Student: The target is the Holliday junction resolvase RecU.

Target sequence: MKISPRNRGQRFEQMVDLANHTYRLKRIAHVRKTFPESKIQRDRSGKILKHWFERSGGLDYMGTVDGRFIAFDAKSTRKNYLSVDKVSDEQYTELRRVLDFGGVSFLLVHFELHSETYLLEAEDALRWRNSTERKSIPIEWFRERQTHRIYSRNGLILDYLDPIAEELAFKSTKSHTSED

Starting binder: MSEEIEKLLEQITKLMIKLFEIVEKQGDGDDAEVEFNIEEGTIYLKARDDSELEKIFKKLKKLFKKLKKAQ

Modelled complex:
Amino acid sequence: MKISPRNRGQRFEQMVDLANHTYRLKRIAHVRKTFPESKIQRDRSGKILKHWFERSGGLDYMGTVDGRFIAFDAKSTRKNYLSVDKVSDEQYTELRRVLDFGGVSFLLVHFELHSETYLLEAEDALRWRNSTERKSIPIEWFRERQTHRIYSRNGLILDYLDPIAEELAFKSTKSHTSED
Amino acid sequence: MSEEIEKLLEQITKLMIKLFEIVEKQGDGDDAEVEFNIEEGTIYLKARDDSELEKIFKKLKKLFKKLKKAQ
Repeated sequence: MKISPRNRGQRFEQMVDLANHTYRLKRIAHVRKTFPESKIQRDRSGKILKHWFERSGGLDYMGTVDGRFIAFDAKSTRKNYLSVDKVSDEQYTELRRVLDFGGVSFLLVHFELHSETYLLEAEDALRWRNSTERKSIPIEWFRERQTHRIYSRNGLILDYLDPIAEELAFKSTKSHTSED
Repeated sequence: MSEEIEKLLEQITKLMIKLFEIVEKQGDGDDAEVEFNIEEGTIYLKARDDSELEKIFKKLKKLFKKLKKAQ
């Protein structure tokens, strides 16, 4: 029996998938998961030499909430910190690009041993990446930002839109009808 | 969405929270597998034996089937 980091990532992604399904059924958000691209290399006769899946460097989840574009990735760890390197250069680029085009981008960060989940805004993720003295974000930093902690509530296993509800509502006509 | 579907999702969510908490606290939780498919009404679990986990999993299997039929 071997330990597989893939199983840990899959479990957290299952939580996100259930939340996304629930958001869709409640008509709160429509969020889709992207898939790695299938690649095939063939010889001159057309026979398959290699078949593999090539991940783009982008964010795994994207969708809309009241007409606003959101994009994010899900990160899970058994450590008491999030390594800056757990997020690829391509993912940092996409986090920034979404912001530059007026969207909302972020990371969902799950600390397995504590069953704690946090929303990490793209600006904070980029700030940590650019720091020369800090290569990891300790769980204590996340805990100081309880407004960005994600809870299981409102019928959602991960109510991850809650920490950004005000940003999503900014300049929206829907914000003046808060009881819809 | 029907009231039945909402109630099923709430029940599934509560049990999935408990399931993930138990799995994540197991010492070899890295080997545990949890997969589900709402459209197919299926859930799969591979984890260390735990009597509470077994009860939760059995309930989830029934709830996922009910959810598929209600949709």

Tutor: All structures and binding effects here are model predictions, not experimental findings.

Student: What does M16Q do to the binder?

Tutor: It is computed to be strongly unfavorable. Met16, in the first helix, rests against the target's Leu18, and with glutamine the model cannot place the binder reliably. Losing that nonpolar contact may matter in this particular sequence.

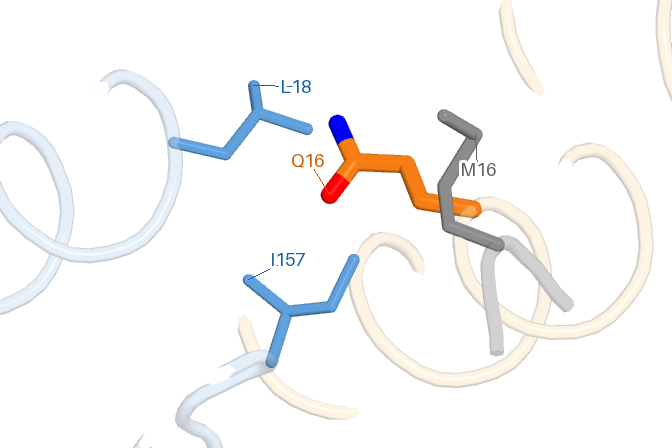
M16Q near target Leu18 and Ile157, with the old side chain gray, the new one orange and target residues blue. Only one of the repeated predictions is pictured each time, with dashes for its possible hydrogen bonds; only those that persist from model to model count as bonds in the text.

Student: What about V34K, in the first strand?

Tutor: This candidate is less likely to bind, by the model. Val34 lies against the target's Arg11, whereas lysine finds no lasting partner, perhaps because the positive charges repel. The binder shifts, and its Ala32 and Phe36 lose their backbone hydrogen bonds to target Arg11 and Gln14.

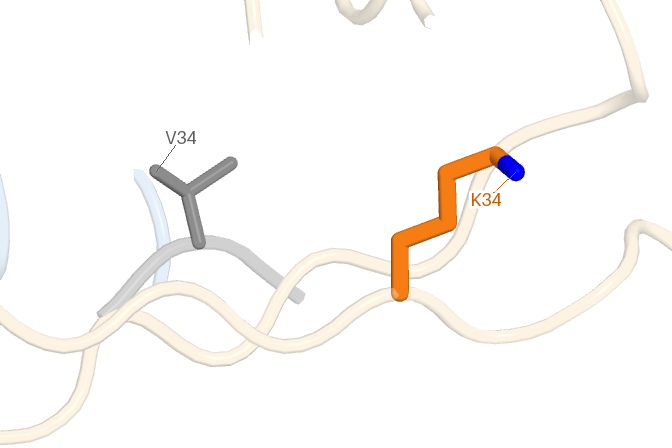
V34K, with the old binder overlaid on the new pose and no target residue near enough to draw.

Student: And G29R+D30E+F36Y?

Tutor: That is computed to be very unfavorable, with no dependable pose. In the parent sequence, the backbones of Gly29, Asp30 and Phe36 hydrogen-bond to target Arg11, Asn7 and Gln14, respectively. Asp30 also pairs with target Arg8, and Phe36 contacts Leu18. Any of the replacements could disturb this network.

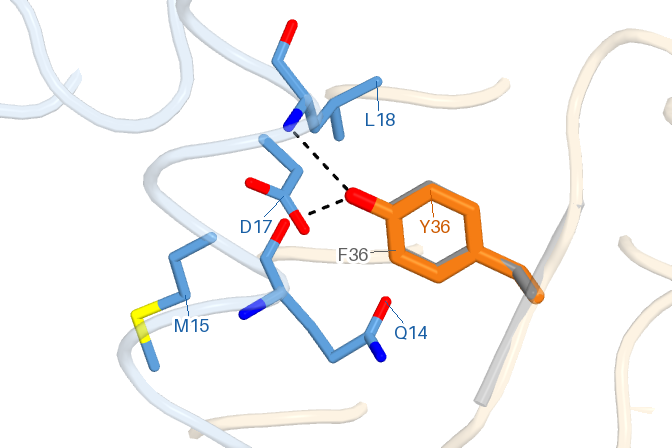
F36Y beside target Gln14, Met15, Asp17 and Leu18.

Student: How does Q71R fare at the binder's C-terminus?

Tutor: It is computed to be unfavorable. Both side chains only graze target His21 and Leu25. Binder Glu24 loses its hydrogen bond to target His110, but the local contacts offer no explanation.

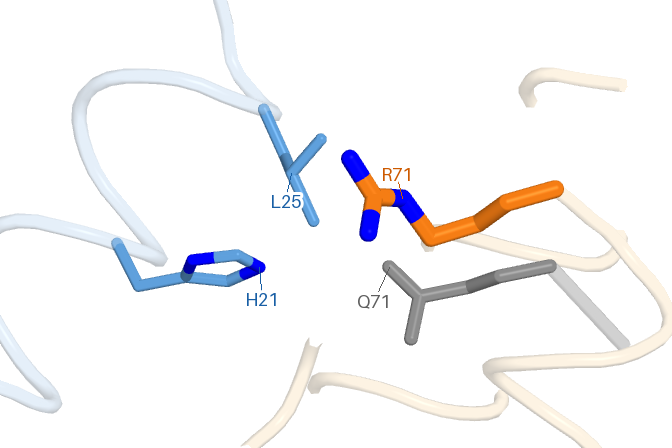
Q71R beside target His21 and Leu25.

Student: What happens with M16R+F20A+E24R?

Tutor: By the model, it is far less likely to bind, and its placement is uncertain. Met16's contact with target Leu18 is at stake, as are Phe20's with Arg11, Met15 and Ile157, and Glu24's hydrogen bonds to His110 and Ser115. Removing the ring and adding positive charge near Arg11 are both plausible causes.

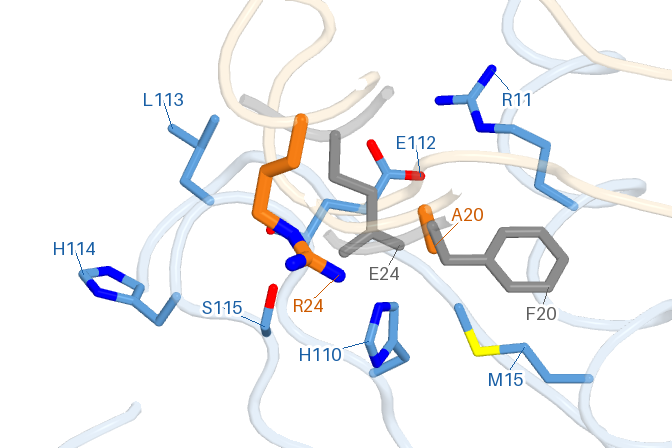
E24R and F20A overlaid on the earlier pose, near target Arg11, Met15, His110, Glu112 and Ser115.

Student: What about D31L, in the loop before the strand?

Tutor: The replacement is computed to be unfavorable. Asp31 brushes target Lys2, Ile3 and Asn7, and leucine only Ile3. Such faint contacts explain little, though an exposed loop may prefer a polar residue.

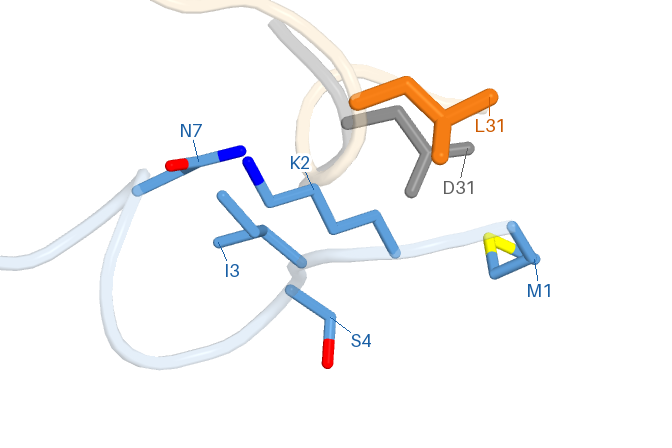
D31L near target Met1, Lys2, Ile3, Ser4 and Asn7.

Student: And E24M?

Tutor: The candidate is much less likely to bind, by the model, which finds no trustworthy pose. Methionine cannot reproduce Glu24's hydrogen bonds to target His110 and Ser115, suggesting that this spot needs a polar group.

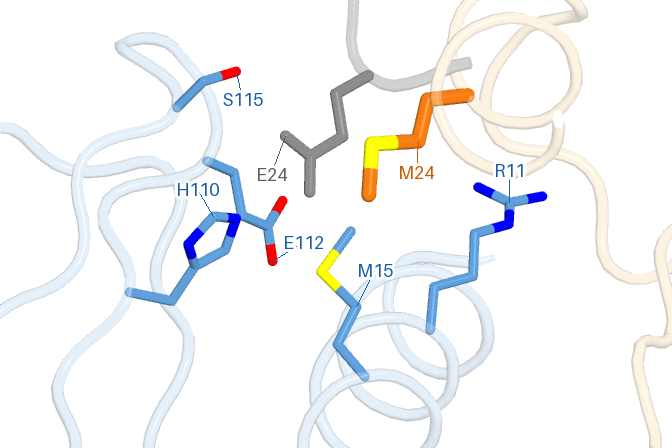
E24M among target Arg11, Met15, His110, Glu112 and Ser115.

Student: What does E35N do in the strand?

Tutor: It is computed to be strongly favorable, and this candidate becomes the parent sequence. Glutamate and asparagine alike just skim target Gln10 and Gln14, so the contacts do not account for the gain. Removing the charge might help indirectly.

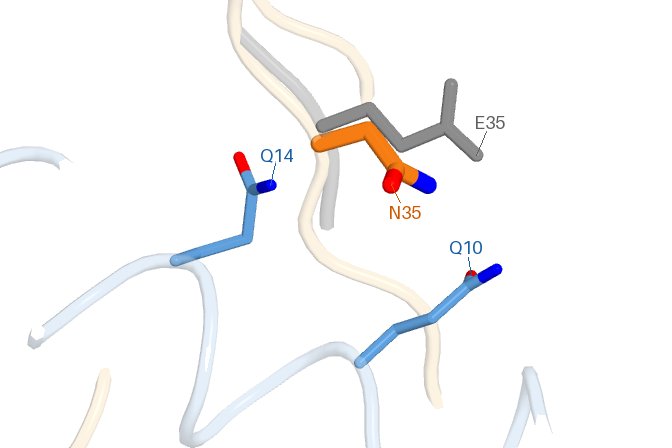
E35N beside target Gln10 and Gln14.

Student: How about T13S+I17L+E24N, all in the first helix?

Tutor: This candidate is more likely to bind, by the model, and all three replacements carry forward. Ser13 contacts target Gly155 in place of Leu156, keeping Ile157. Leu17 also keeps Ile157 but loses Ser152. Asn24 gives up the hydrogen bonds to target His110 and Ser115 for one to Arg11 and a backbone bond to Arg78. It also removes a negative charge beside target Glu112, which may help, though no replacement can be credited alone.

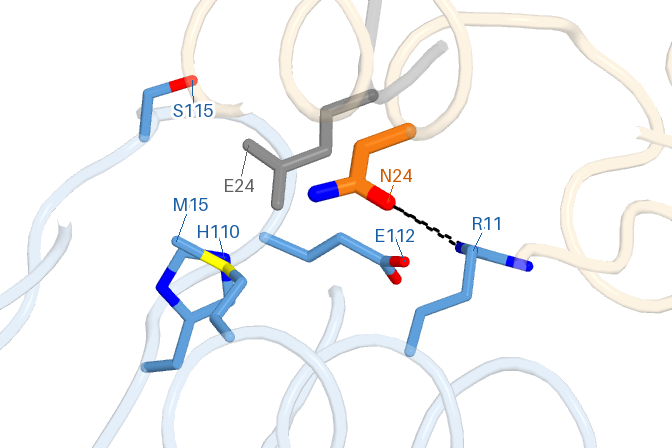
E24N among target Arg11, Met15, His110, Glu112 and Ser115.

Student: And Q71E?

Tutor: It is computed to be about neutral, so the parent sequence stays. Glu71 gains a hydrogen bond to target His21, while binder Phe36 loses contact with target Asp17. A bond from a flexible chain end may be worth little.

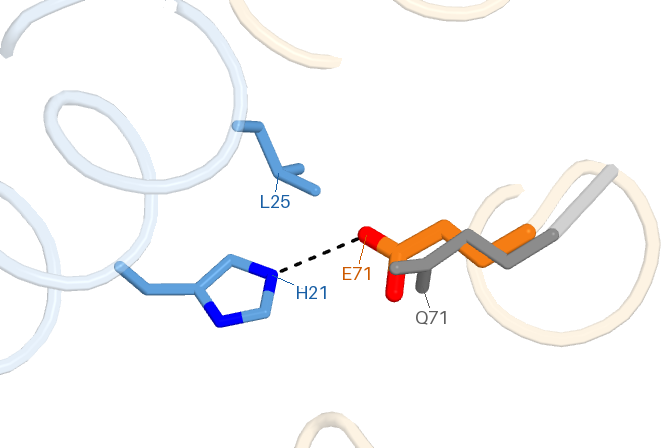
Q71E beside target His21 and Leu25.

Student: What comes of M16S+N24D+E33L?

Tutor: The combination is computed to be favorable and becomes the parent sequence. Asp24 forms a salt bridge with target Arg11 and a hydrogen bond to His110, despite the like charge of nearby Glu112. Ser16 hardly reaches target Leu18, so methionine is dispensable here, and binder Ile38 now contacts that leucine. Leu33 only grazes target Asn7 and Gln10. Binder Phe36 regains a backbone bond to target Gln14, lost in the previous parent sequence. The individual contributions remain unresolved.

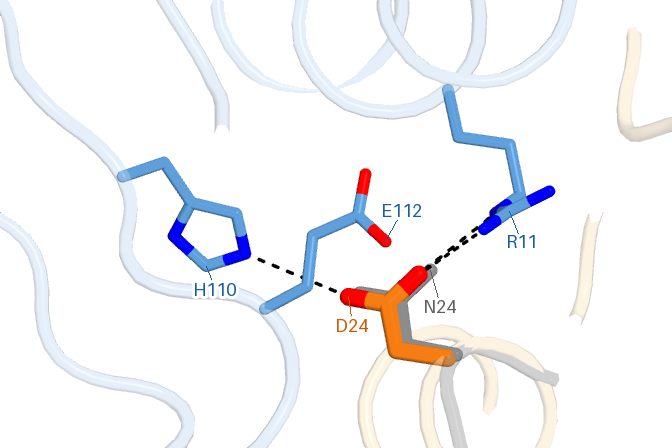
N24D with target Arg11, His110 and Glu112.

Student: What about L33V?

Tutor: By the model, it is about as likely to bind, and is not kept. Valine brushes target Asn7 and no longer reaches Gln10, a contact that apparently matters little.

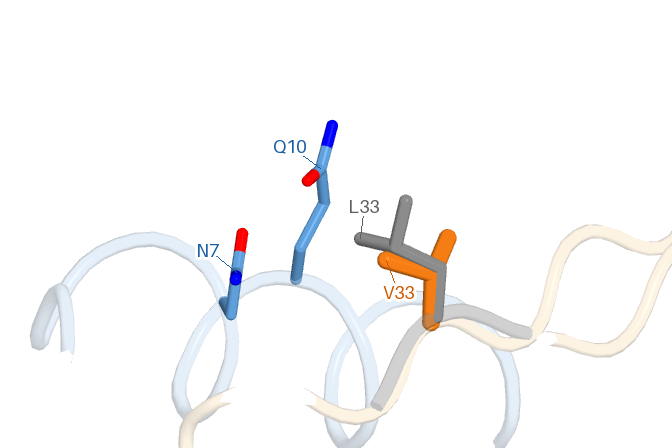
L33V near target Asn7 and Gln10.

Student: And E10D, in the first helix?

Tutor: This is computed to be essentially neutral, and Glu10 stays. Either acid hydrogen-bonds to the backbone of target Gly155, which probably explains the tolerance.

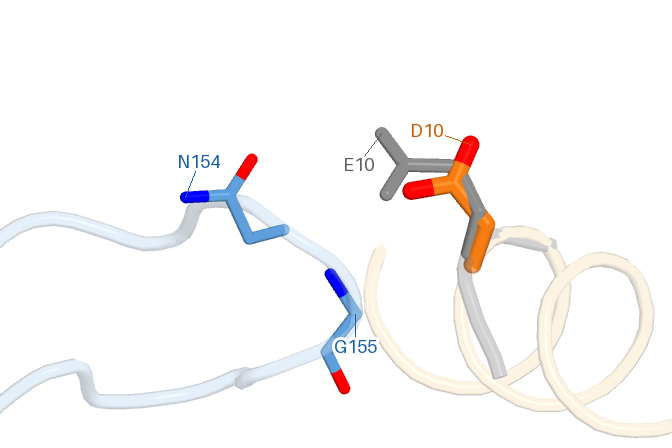
E10D beside target Asn154 and Gly155.

Student: How does L9H+V23W+F36Q fare?

Tutor: It is far less likely to bind, by the model, and the pose moves. His9 keeps target Leu25 but loses Thr22. The bulkier Trp23 reaches target Met15 as well as Arg11. Gln36 meets target Asp17, giving up Leu18 and the backbone bond to Gln14, and binder Ile12 also leaves Leu18. Poorer nonpolar coverage of that target helix is a plausible cause.

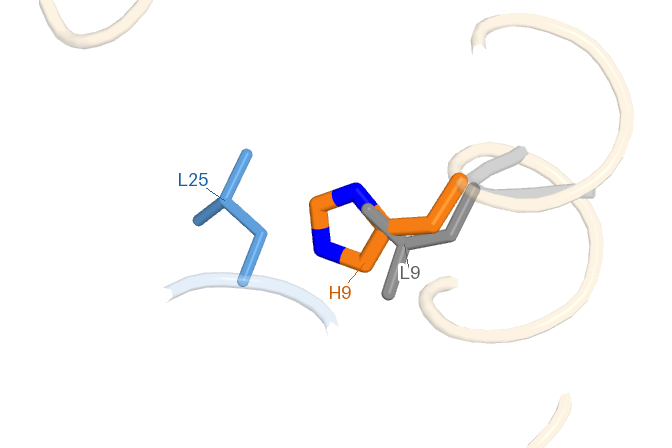
L9H near target Leu25, with the old binder overlaid on the new pose.

Student: What about D24N+G27P+D28N?

Tutor: The set is computed to be roughly neutral and is not adopted. Asn24 loses the salt bridge but still hydrogen-bonds to target Arg11 and His110, suggesting that the charge is optional. In the loop, Pro27 loses glycine's backbone bond to target Arg78, and Asn28 loses faint contacts. Binder Asp30 gains a salt bridge to Arg78, perhaps compensating.

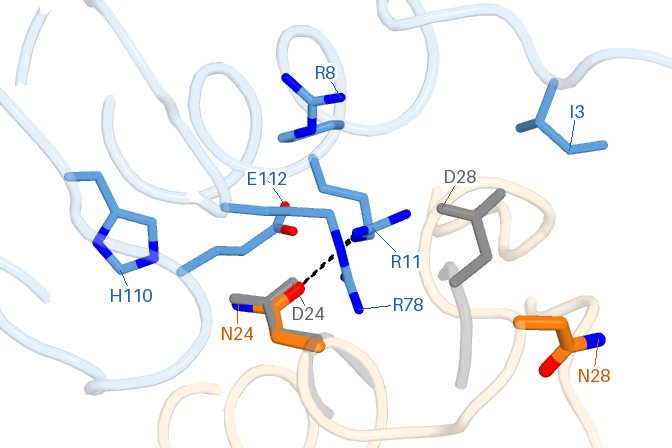
D24N and D28N near target Arg8, Arg11, Arg78, His110 and Glu112.

Student: And S16Q+D28N+F64V?

Tutor: Together they are computed to be unfavorable. Gln16 presses against target Ile157, and Asn28 makes backbone bonds to Arg8 and Arg78. However, binder Glu10 and Ser13 lose their hold on target Gly155, and Ser13 also leaves Leu156. Val64, in the second helix, loses a slight contact with target Leu18 and might weaken the binder's core. The blame cannot be assigned to one replacement.

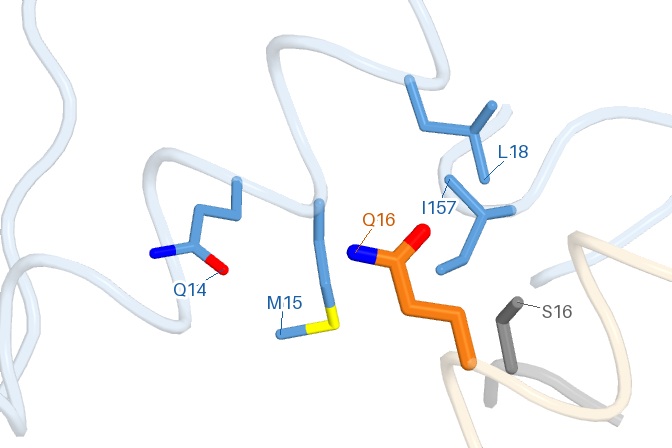
S16Q among target Gln14, Met15, Leu18 and Ile157.

Student: What does I38K do in the loop after the strand?

Tutor: It makes the candidate less likely to bind, by the model. Ile38 covers target Leu18 and His21, whereas lysine lies against Asp17. Binder Met1 and Leu9 also lose target Leu25, and Ile12 loses Leu18. A new salt bridge between binder Glu6 and target Lys26 apparently cannot repay the lost nonpolar contacts.

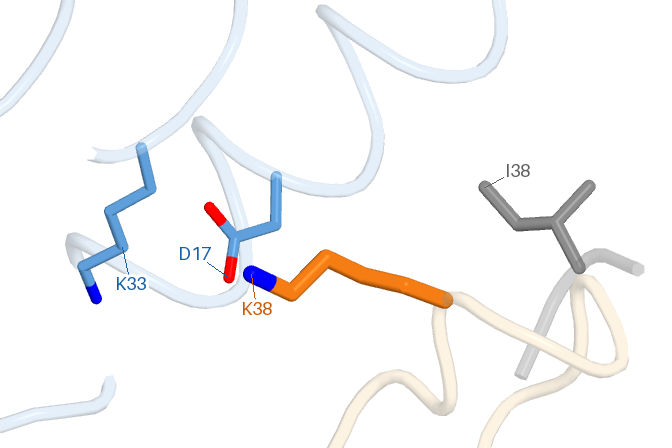
I38K near target Asp17 and Lys33, with the old binder overlaid on the new pose.

Student: How about L67F, in the second helix?

Tutor: It is computed to be about neutral and is not kept. Leucine scarcely reaches target His21, while phenylalanine rests on both His21 and Leu25. Binder Glu39 gains a salt bridge to target Arg24. But binder Met1 and Gln71 lose Leu25, and Ile12 loses Leu18, so the changes may cancel.

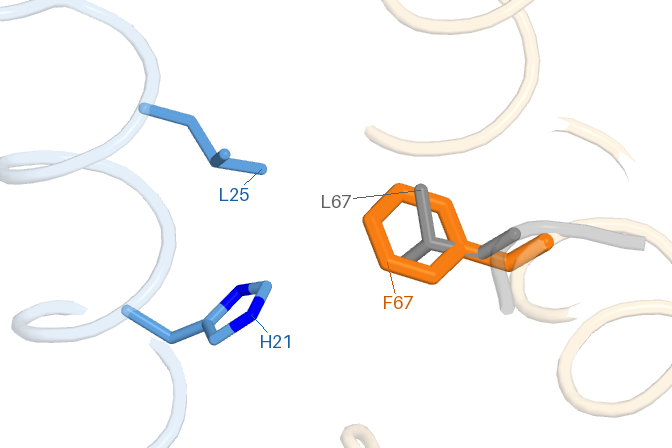
L67F beside target His21 and Leu25.

Student: Which design is best overall?

Tutor: The parent sequence established by M16S+N24D+E33L. Relative to the start it carries T13S+M16S+I17L+E24D+E33L+E35N, and by the model it is far more likely to bind, with a confidently predicted interface.

Final binder: MSEEIEKLLEQISKLSLKLFEIVDKQGDGDDALVNFNIEEGTIYLKARDDSELEKIFKKLKKLFKKLKKAQ

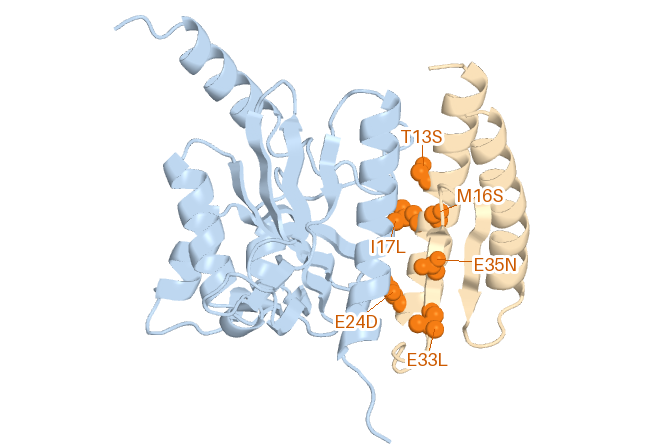
The final complex, with the target pale blue, the binder pale orange and side chains differing from the start as orange spheres.

Student: What does this target want from a binder?

Tutor: The predictions favor nonpolar side chains along the target helix bearing Leu18, His21, Thr22 and Leu25, supplied by binder Leu9, Ile12, Phe36 and Ile38. Binder Ser13, Leu17 and Phe20 cover target Ile157, and either acid at binder position 10 bonds to the backbone of target Gly155.

Target Arg11 is a hub, contacted by binder Phe20, Val23 and Val34 and bonded to the backbones of Gly29 and Ala32. Beside it, the predictions favor a hydrogen-bonding residue at binder position 24, with aspartate or asparagine both serving. Binder Asp30 pairs with target Arg8. Asparagine is strongly favored over glutamate at binder position 35, for reasons the contacts leave open.

The predictions disfavor lysine at binder positions 34 and 38, methionine at 24, leucine at 31 and arginine at 71. Glutamine at 16 fares poorly both alone and in combination, although serine is accommodated. An added contact is predicted to bring little when it displaces existing ones.